Mutating a minibinder against a Bola-like protein

The target was a Bola-like protein from Scenedesmaceae, or possibly one domain of it.

Target sequence: MLRACSRSVANGSLRSALQRCYSAAVQAETEAEKNIAAKIQAGLNAQSISVADTSGGCGAMYSIQVVSEEFKGMSIVKQHQLVTKLLKEQIAEWHGFQLVTKAP

Starting binder sequence: SDYENNLFVKKEGDDYYFSFYTKKGSNIPDYFDDDKDKNYPQADFTFTSDGELIQDGKIYKKNIKAVKKFFLELIKILKNQ

Co-folded model of the target and the binder:
């Protein structure tokens, strides 16, 4: 009794899409927050992503949390660099941010 | 793992403020390499427009190469606003 998109079911591009669906739990409410989460999800195999505007809805400050197995064995600087590279254009519009990276 | 690696970044006039902290670690995260020395809940730095990294009002010299490169990249992004 396997869930949908088990490894024995998906193949090709469908498998890739289903794996992305099952590889991240995303907490994001506004469209801006969802767009930020999508950028991270597209460039990183994350198990969990949280994004919250912390500027009272002004879009100037964000708190971001990413859990990913890809962080294992990376220095903390490299973990942060990986995420900030994915968000380069978004960060350009902000006044600051908080980023939490964690290996599961 | 209960360990979290926290980075906080904010523009402050012509300078950029960087803060590192952990909620579960007994040491400051190894942001500057694998050299985890002390049990700090937070470590704060200012990167000046002159390219100096300052902690506690003093120029911070220890192992800044990777951190300086990263902060310069972030500063370039933030300055384009």
């Amino acid at each position: 009794m396997l869930r949908a998109c088990s490894r024995s079911v998906a193949n090709g591009s469908l498998r890739s899409a289903l794996q992305r669906c099952y590889s991240a739990a995303v907490q994001a409410e506004t469209e801006a927050e969802k767009n930020i989460a999508a950028k991270i999800q597209a460039g990183l195999n994350a198990q969990s992503i949280s994004v919250a505007d912390t500027s009272g809805g002004c879009g100037a400050m964000y708190s971001i949390q990413v859990v990913s197995e890809e962080f294992k064995g990376m220095s903390i600087v490299k973990q942060h660099q990986l995420v900030t590279k994915l968000l380069k254009e978004q960060i350009a519009e902000w006044h600051g941010f908080q980023l939490v990276t964690k290996a599961p | 793992s209960d360990y979290e690696n926290n980075l906080f970044v904010k523009k402050e006039g012509d300078d950029y403020y960087f803060s590192f902290y952990t909620k579960k670690g007994s040491n400051i995260p190894d942001y500057f390499d694998d050299d985890k020395d002390k049990n700090y809940p937070q470590a704060d730095f200012t990167f000046t427009s002159d390219g100096e990294l300052i902690q506690d009002g003093k120029i911070y010299k220890k192992n800044i190469k990777a951190v300086k490169k990263f902060f310069l990249e972030l500063i370039k992004i933030l300055k384009n606003q």

All structures and binding effects described here were computed, and none was measured in a laboratory.

The first variant tried L78M, and predicted binding rose. In the binder's helix, Leu78 had rested against the target's Ile91. Methionine kept that contact and also reached the target's His95, probably because its flexible, unbranched chain extends farther. Although the binder's Tyr31 drew away from the target's Ile76 and Val77, this variant became the current lead.

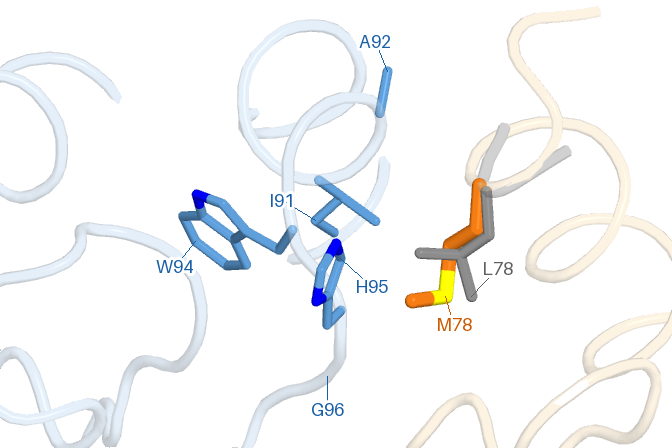
L78M is shown near the target's Ile91 and His95, with the old side chain gray, the new one orange and target residues blue. In every panel, a dashed line is a polar contact in that particular model; the text counts only contacts that most of the models share.

D2S with F20A was predicted to be roughly binding-neutral. Near the binder's N-terminus, Asp2 had only grazed the target's Lys102, whereas serine hydrogen-bonded to the backbone of its Ala103. In the binder's second strand, alanine gave up the packing of Phe20 against the target's Ile76 and His80, while the binder's Tyr31 returned to the target's Ile76 and Val77. Gains and losses may have cancelled, and neither mutation was kept.

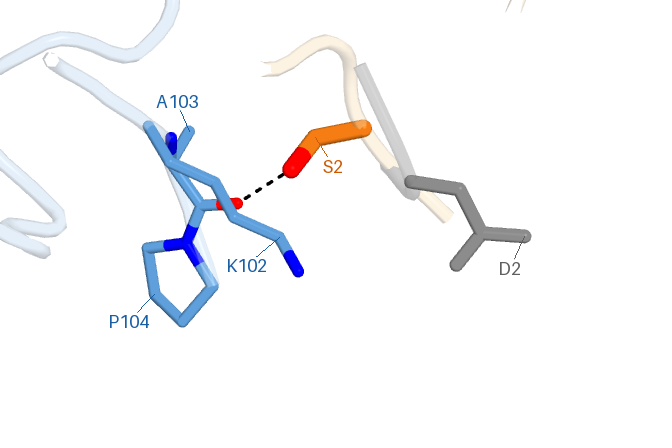
D2S is shown beside the target's Lys102, Ala103 and Pro104.

Modeling suggested that, upon L7F and K11R, the binder lost affinity. Both sites lay in its first strand, which paired with a target strand through backbone hydrogen bonds. Phe7 kept leucine's contacts with the target's His80 and Phe97 and added packing on Leu99, while Arg11 added a hydrogen bond and packing with the target's His95. Apart from a lost backbone bond between the binder's Ser1 and the target's Pro104, the contacts offered no explanation. The pair was dropped.

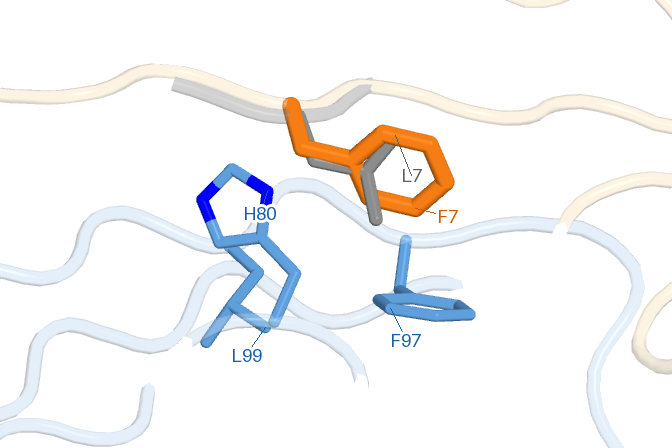
L7F is shown with the target's His80, Phe97 and Leu99.

Following D2G and N6H, the modeled complex was about as stable as before. Gly2 brushed the target's Lys102 much as aspartate had. In the first strand, His6 settled against the target's Val100, where asparagine had made only glancing contacts. The binder's Ser1 bond was lost here too, so that loss alone was unlikely to explain the previous result. The current lead stayed.

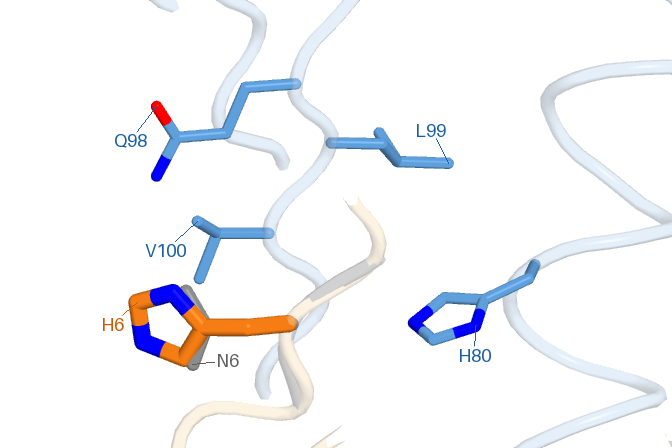
N6H is shown with the target's His80, Gln98, Leu99 and Val100.

With T22F, binding held about steady in the model. Thr22, in the binder's second strand, had been at the fringe of the target's Ile76, and phenylalanine found no lasting contact at all. A large hydrophobic side chain gains little without a surface to cover, and this one was not adopted.

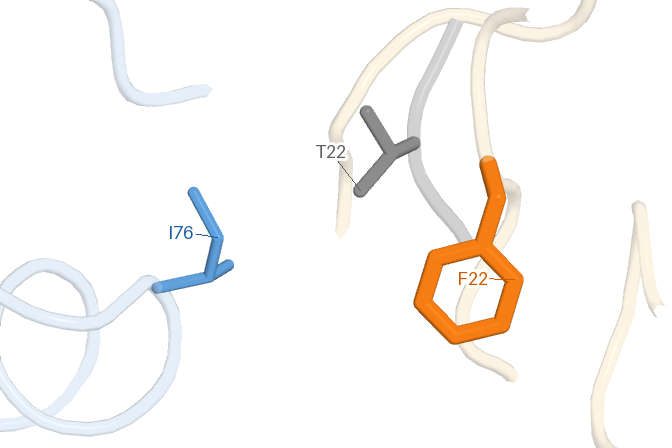
T22F is shown near the target's Ile76.

P41A with L74I was a predicted gain for binding. Position 41, in the binder's third strand, made no consistent target contact before or after. In the helix, Ile74 lay against the target's Thr84 and Phe97 just as leucine had. Elsewhere, the binder's Thr22 and Phe32 closed onto the target's Ile76 as its Phe20 left that residue. A subtle repacking may have helped, but neither mutation could be credited alone. Both entered the current lead.

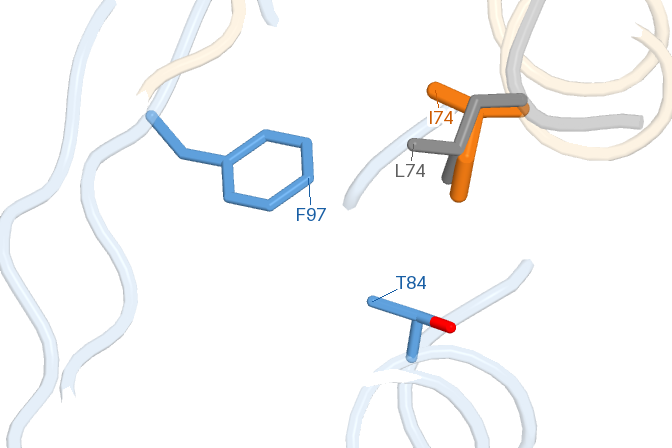
L74I is shown with the target's Thr84 and Phe97.

Upon F20Y and M78A, the binder lost a great deal of modeled affinity. Phe20 had touched the target's Val77 and His80, while tyrosine touched its Ile76 and His80. Ala78 was too short to reach the target's Ile91 and His95 and merely skimmed Ala92. The binder's Phe8 and Thr22 also lost packing. Removing methionine's nonpolar surface was a plausible cause, though the tyrosine may have contributed. Both were discarded.

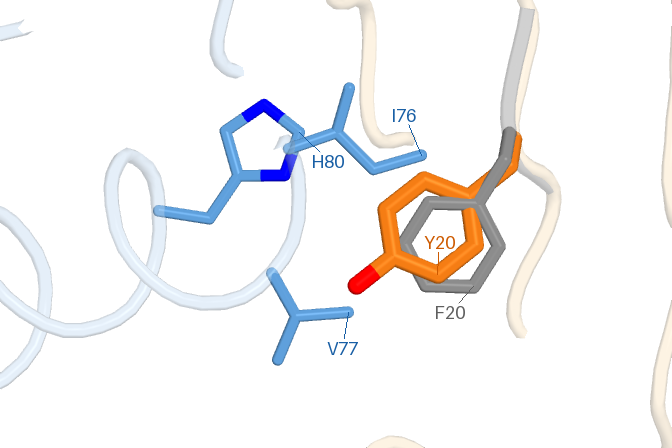
F20Y is shown with the target's Ile76, Val77 and His80.

Following F70L, the predicted complex was less stable. From the binder's helix, Phe70 had spanned the target's Val77, His80, Gln81 and Thr84. Leucine preserved the other contacts but fell short of Thr84. Because this mutation came alone, it suggested that the broad ring covered this stretch of target helix better than a smaller hydrophobic group could. Phe70 stayed.

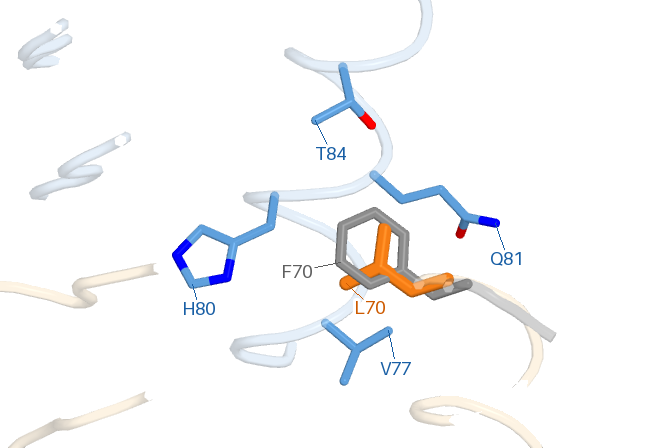
F70L is shown with the target's Val77, His80, Gln81 and Thr84.

The next variant tried D2S with I77F, and binding rose in the model. Ser2 gave up aspartate's packing on the target's Lys102 and only brushed Ala103. In the binder's helix, Phe77 kept isoleucine's contacts with the target's Lys88 and Ile91 but not Ala92, and the binder's Met78 left Ile91. A ring can lie well along the hydrocarbon stem of a lysine, which might have helped, but the contacts did not explain the gain or separate the two mutations. This became the current lead.

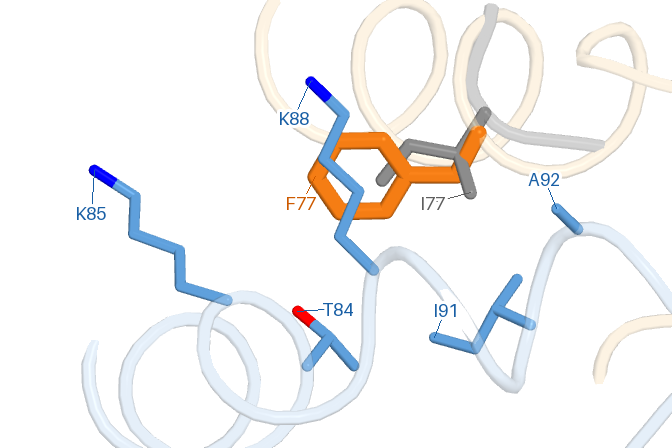
I77F is shown with the target's Thr84, Lys85, Lys88, Ile91 and Ala92.

N6W was a predicted loss for binding. In the current lead, the binder's Asn6 hydrogen-bonded to the target's Gln98 and lay against Val100. Tryptophan packed on both but lost the hydrogen bond, and the binder's Phe8 came off the target's Met61. Extra bulk apparently could not replace a well-placed amide, and asparagine was retained.

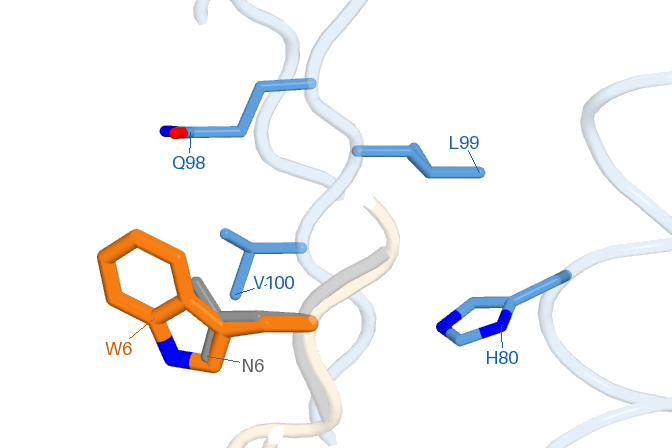
N6W is shown with the target's His80, Gln98, Leu99 and Val100.

Modeling suggested that, upon Y40D and A66K, affinity fell sharply. Position 40, in the third strand, had no stable target contact with either side chain. In the helix, Lys66 pressed on the target's Val77, which alanine had hardly reached. Meanwhile the binder's Phe20 lost Val77, and its Thr22 and Phe32 lost the target's Ile76. Lysine may have crowded this nonpolar patch, or aspartate may have unsettled the binder's fold. Neither was kept.

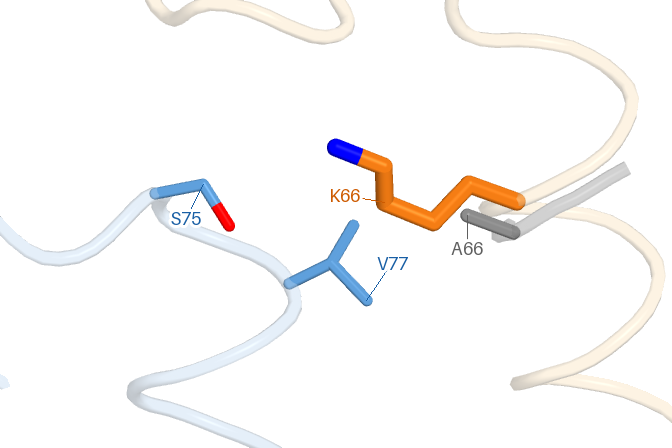
A66K is shown with the target's Ser75 and Val77.

Following F77Q and M78T, the computed complex was far less stable. The binder's Gln77 still met the target's Lys88 but lost Ile91, and its Thr78 traded the target's His95 for Ile91 and Ala92. Both side chains were smaller and more polar than those they replaced, and probably covered the area around Ile91 less well. The current lead was unchanged.

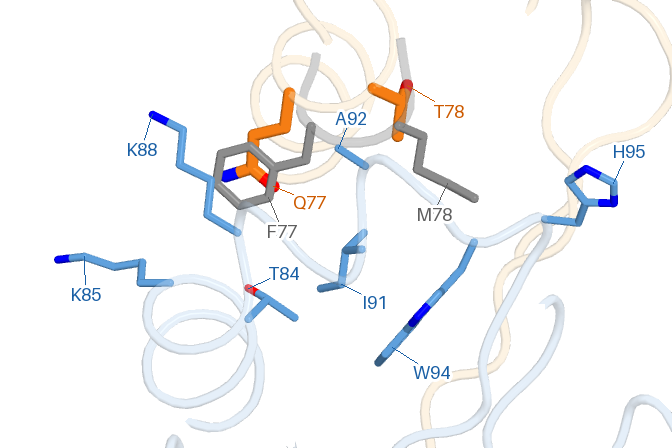
F77Q and M78T are shown with target residues including Lys88, Ile91, Ala92 and His95.

With V9T and P29A, predicted binding dropped steeply. In the first strand, Thr9 kept valine's backbone bond and packing with the target's Phe97, but brought a hydroxyl to a nonpolar contact. In a binder loop, Ala29 lost proline's contact with the target's Ile76, and the binder's Phe20 and Phe32 lost their hold on the same patch. Either change could have been costly, and new contacts by the binder's Phe77 and Met78 did not compensate. The pair was set aside.

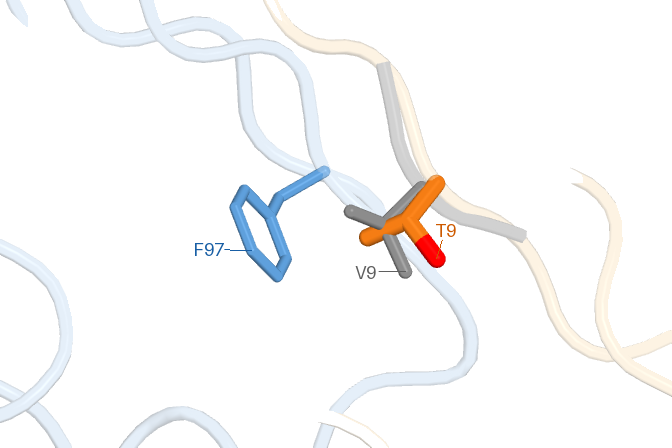
V9T is shown with the target's Phe97.

L7S with F8V was a large predicted loss, and the variant could not be placed reliably on the target. The binder's Leu7 had packed against the target's His80 and Phe97 and shared backbone bonding with Leu99, while its Phe8 had covered the target's Met61 and Gln98. Shrinking both probably removed the hydrophobic support for strand pairing. Both original residues stayed.

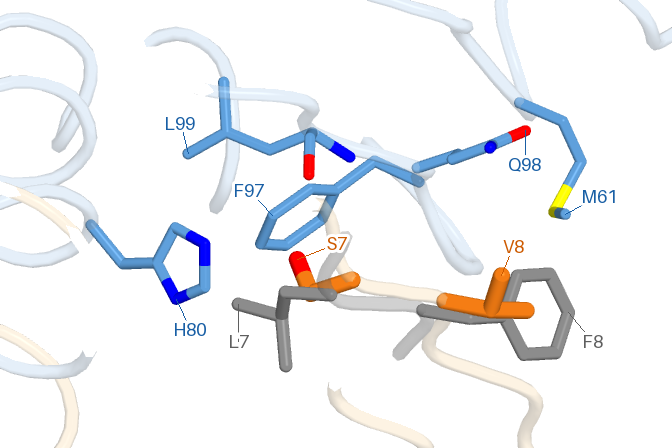
L7S and F8V are shown near the target's Met61, His80, Phe97, Gln98 and Leu99, with the variant laid onto the earlier design's pose.

Upon N6H and F77M, the binder lost affinity in the model. Met77 touched the target's Lys88 and Ile91 as phenylalanine had. His6 kept the target's Val100 but lost the Gln98 hydrogen bond, and the binder's Phe8 again left the target's Met61. Histidine had seemed harmless earlier, when Asn6 lacked that bond, so it may have had more to lose here. The methionine could also have been responsible, and neither was carried forward.

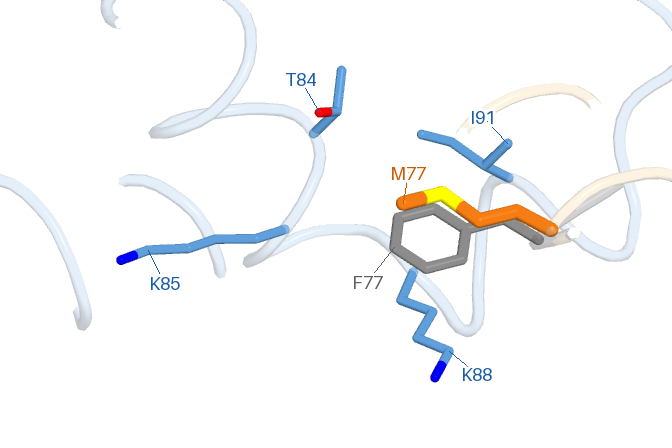
F77M is shown with the target's Thr84, Lys85, Lys88 and Ile91.

Following T22G and F77I, the modeled complex was much less stable. Gly22 lost threonine's packing on the target's Ile76, and glycine also tends to loosen a strand. Ile77 kept the target's Lys88 and Ile91 and regained Ala92, while the binder's Ile74 lost the target's Phe97. Since isoleucine had served at position 77 in earlier leads, glycine may have accounted for much of the drop, though this was not tested alone. The current lead stayed.

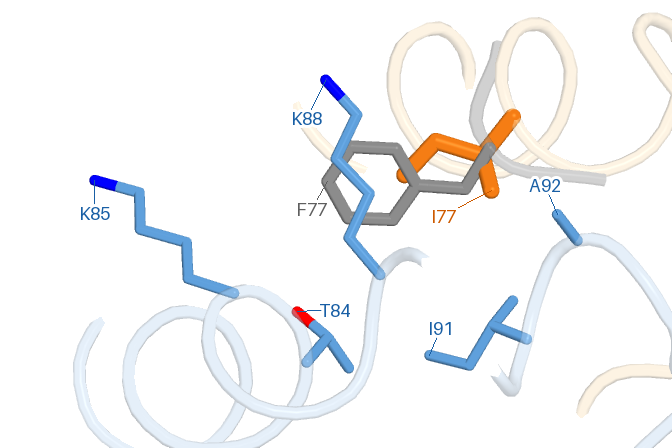
F77I is shown with the target's Thr84, Lys85, Lys88, Ile91 and Ala92.

The best design overall carried D2S, P41A, L74I, I77F and L78M. It was predicted to bind far better than the starting binder, with a confidently modeled interface.

Final binder sequence: SSYENNLFVKKEGDDYYFSFYTKKGSNIPDYFDDDKDKNYAQADFTFTSDGELIQDGKIYKKNIKAVKKFFLEIIKFMKNQ

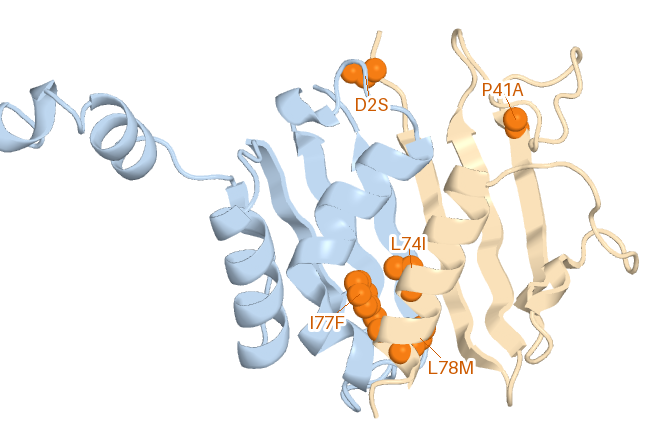
The whole final complex is shown with the target pale blue, the binder pale orange and the side chains that differ from the start as orange spheres.

For this target, the predictions favored a binder strand paired through Asn5, Leu7, Val9 and Lys11 with the backbone of the target's His95 to Thr101 segment. Hydrophobic side chains at binder positions 7 to 9 supported it, and Asn6 supplied an amide for the target's Gln98. Along the binder's helix, they favored an aromatic ring at 70 over the target's Val77 to Thr84, an aliphatic residue at 74 against Phe97, and a long, flexible methionine at 78 reaching His95. Phenylalanine at 77, against the target's Lys88 and Ile91, also appeared favorable, though it was never tested alone. The binder's Phe20, Thr22, Pro29 and Phe32 covered the target's nonpolar Ile76 and Val77.

The predictions generally disfavored shrinking these nonpolar contacts or making them polar, placing a bulky ring at binder position 6, and possibly crowding the target's Val77 with lysine. Much of that evidence came from paired mutations, and added contacts alone did not reliably improve predicted binding.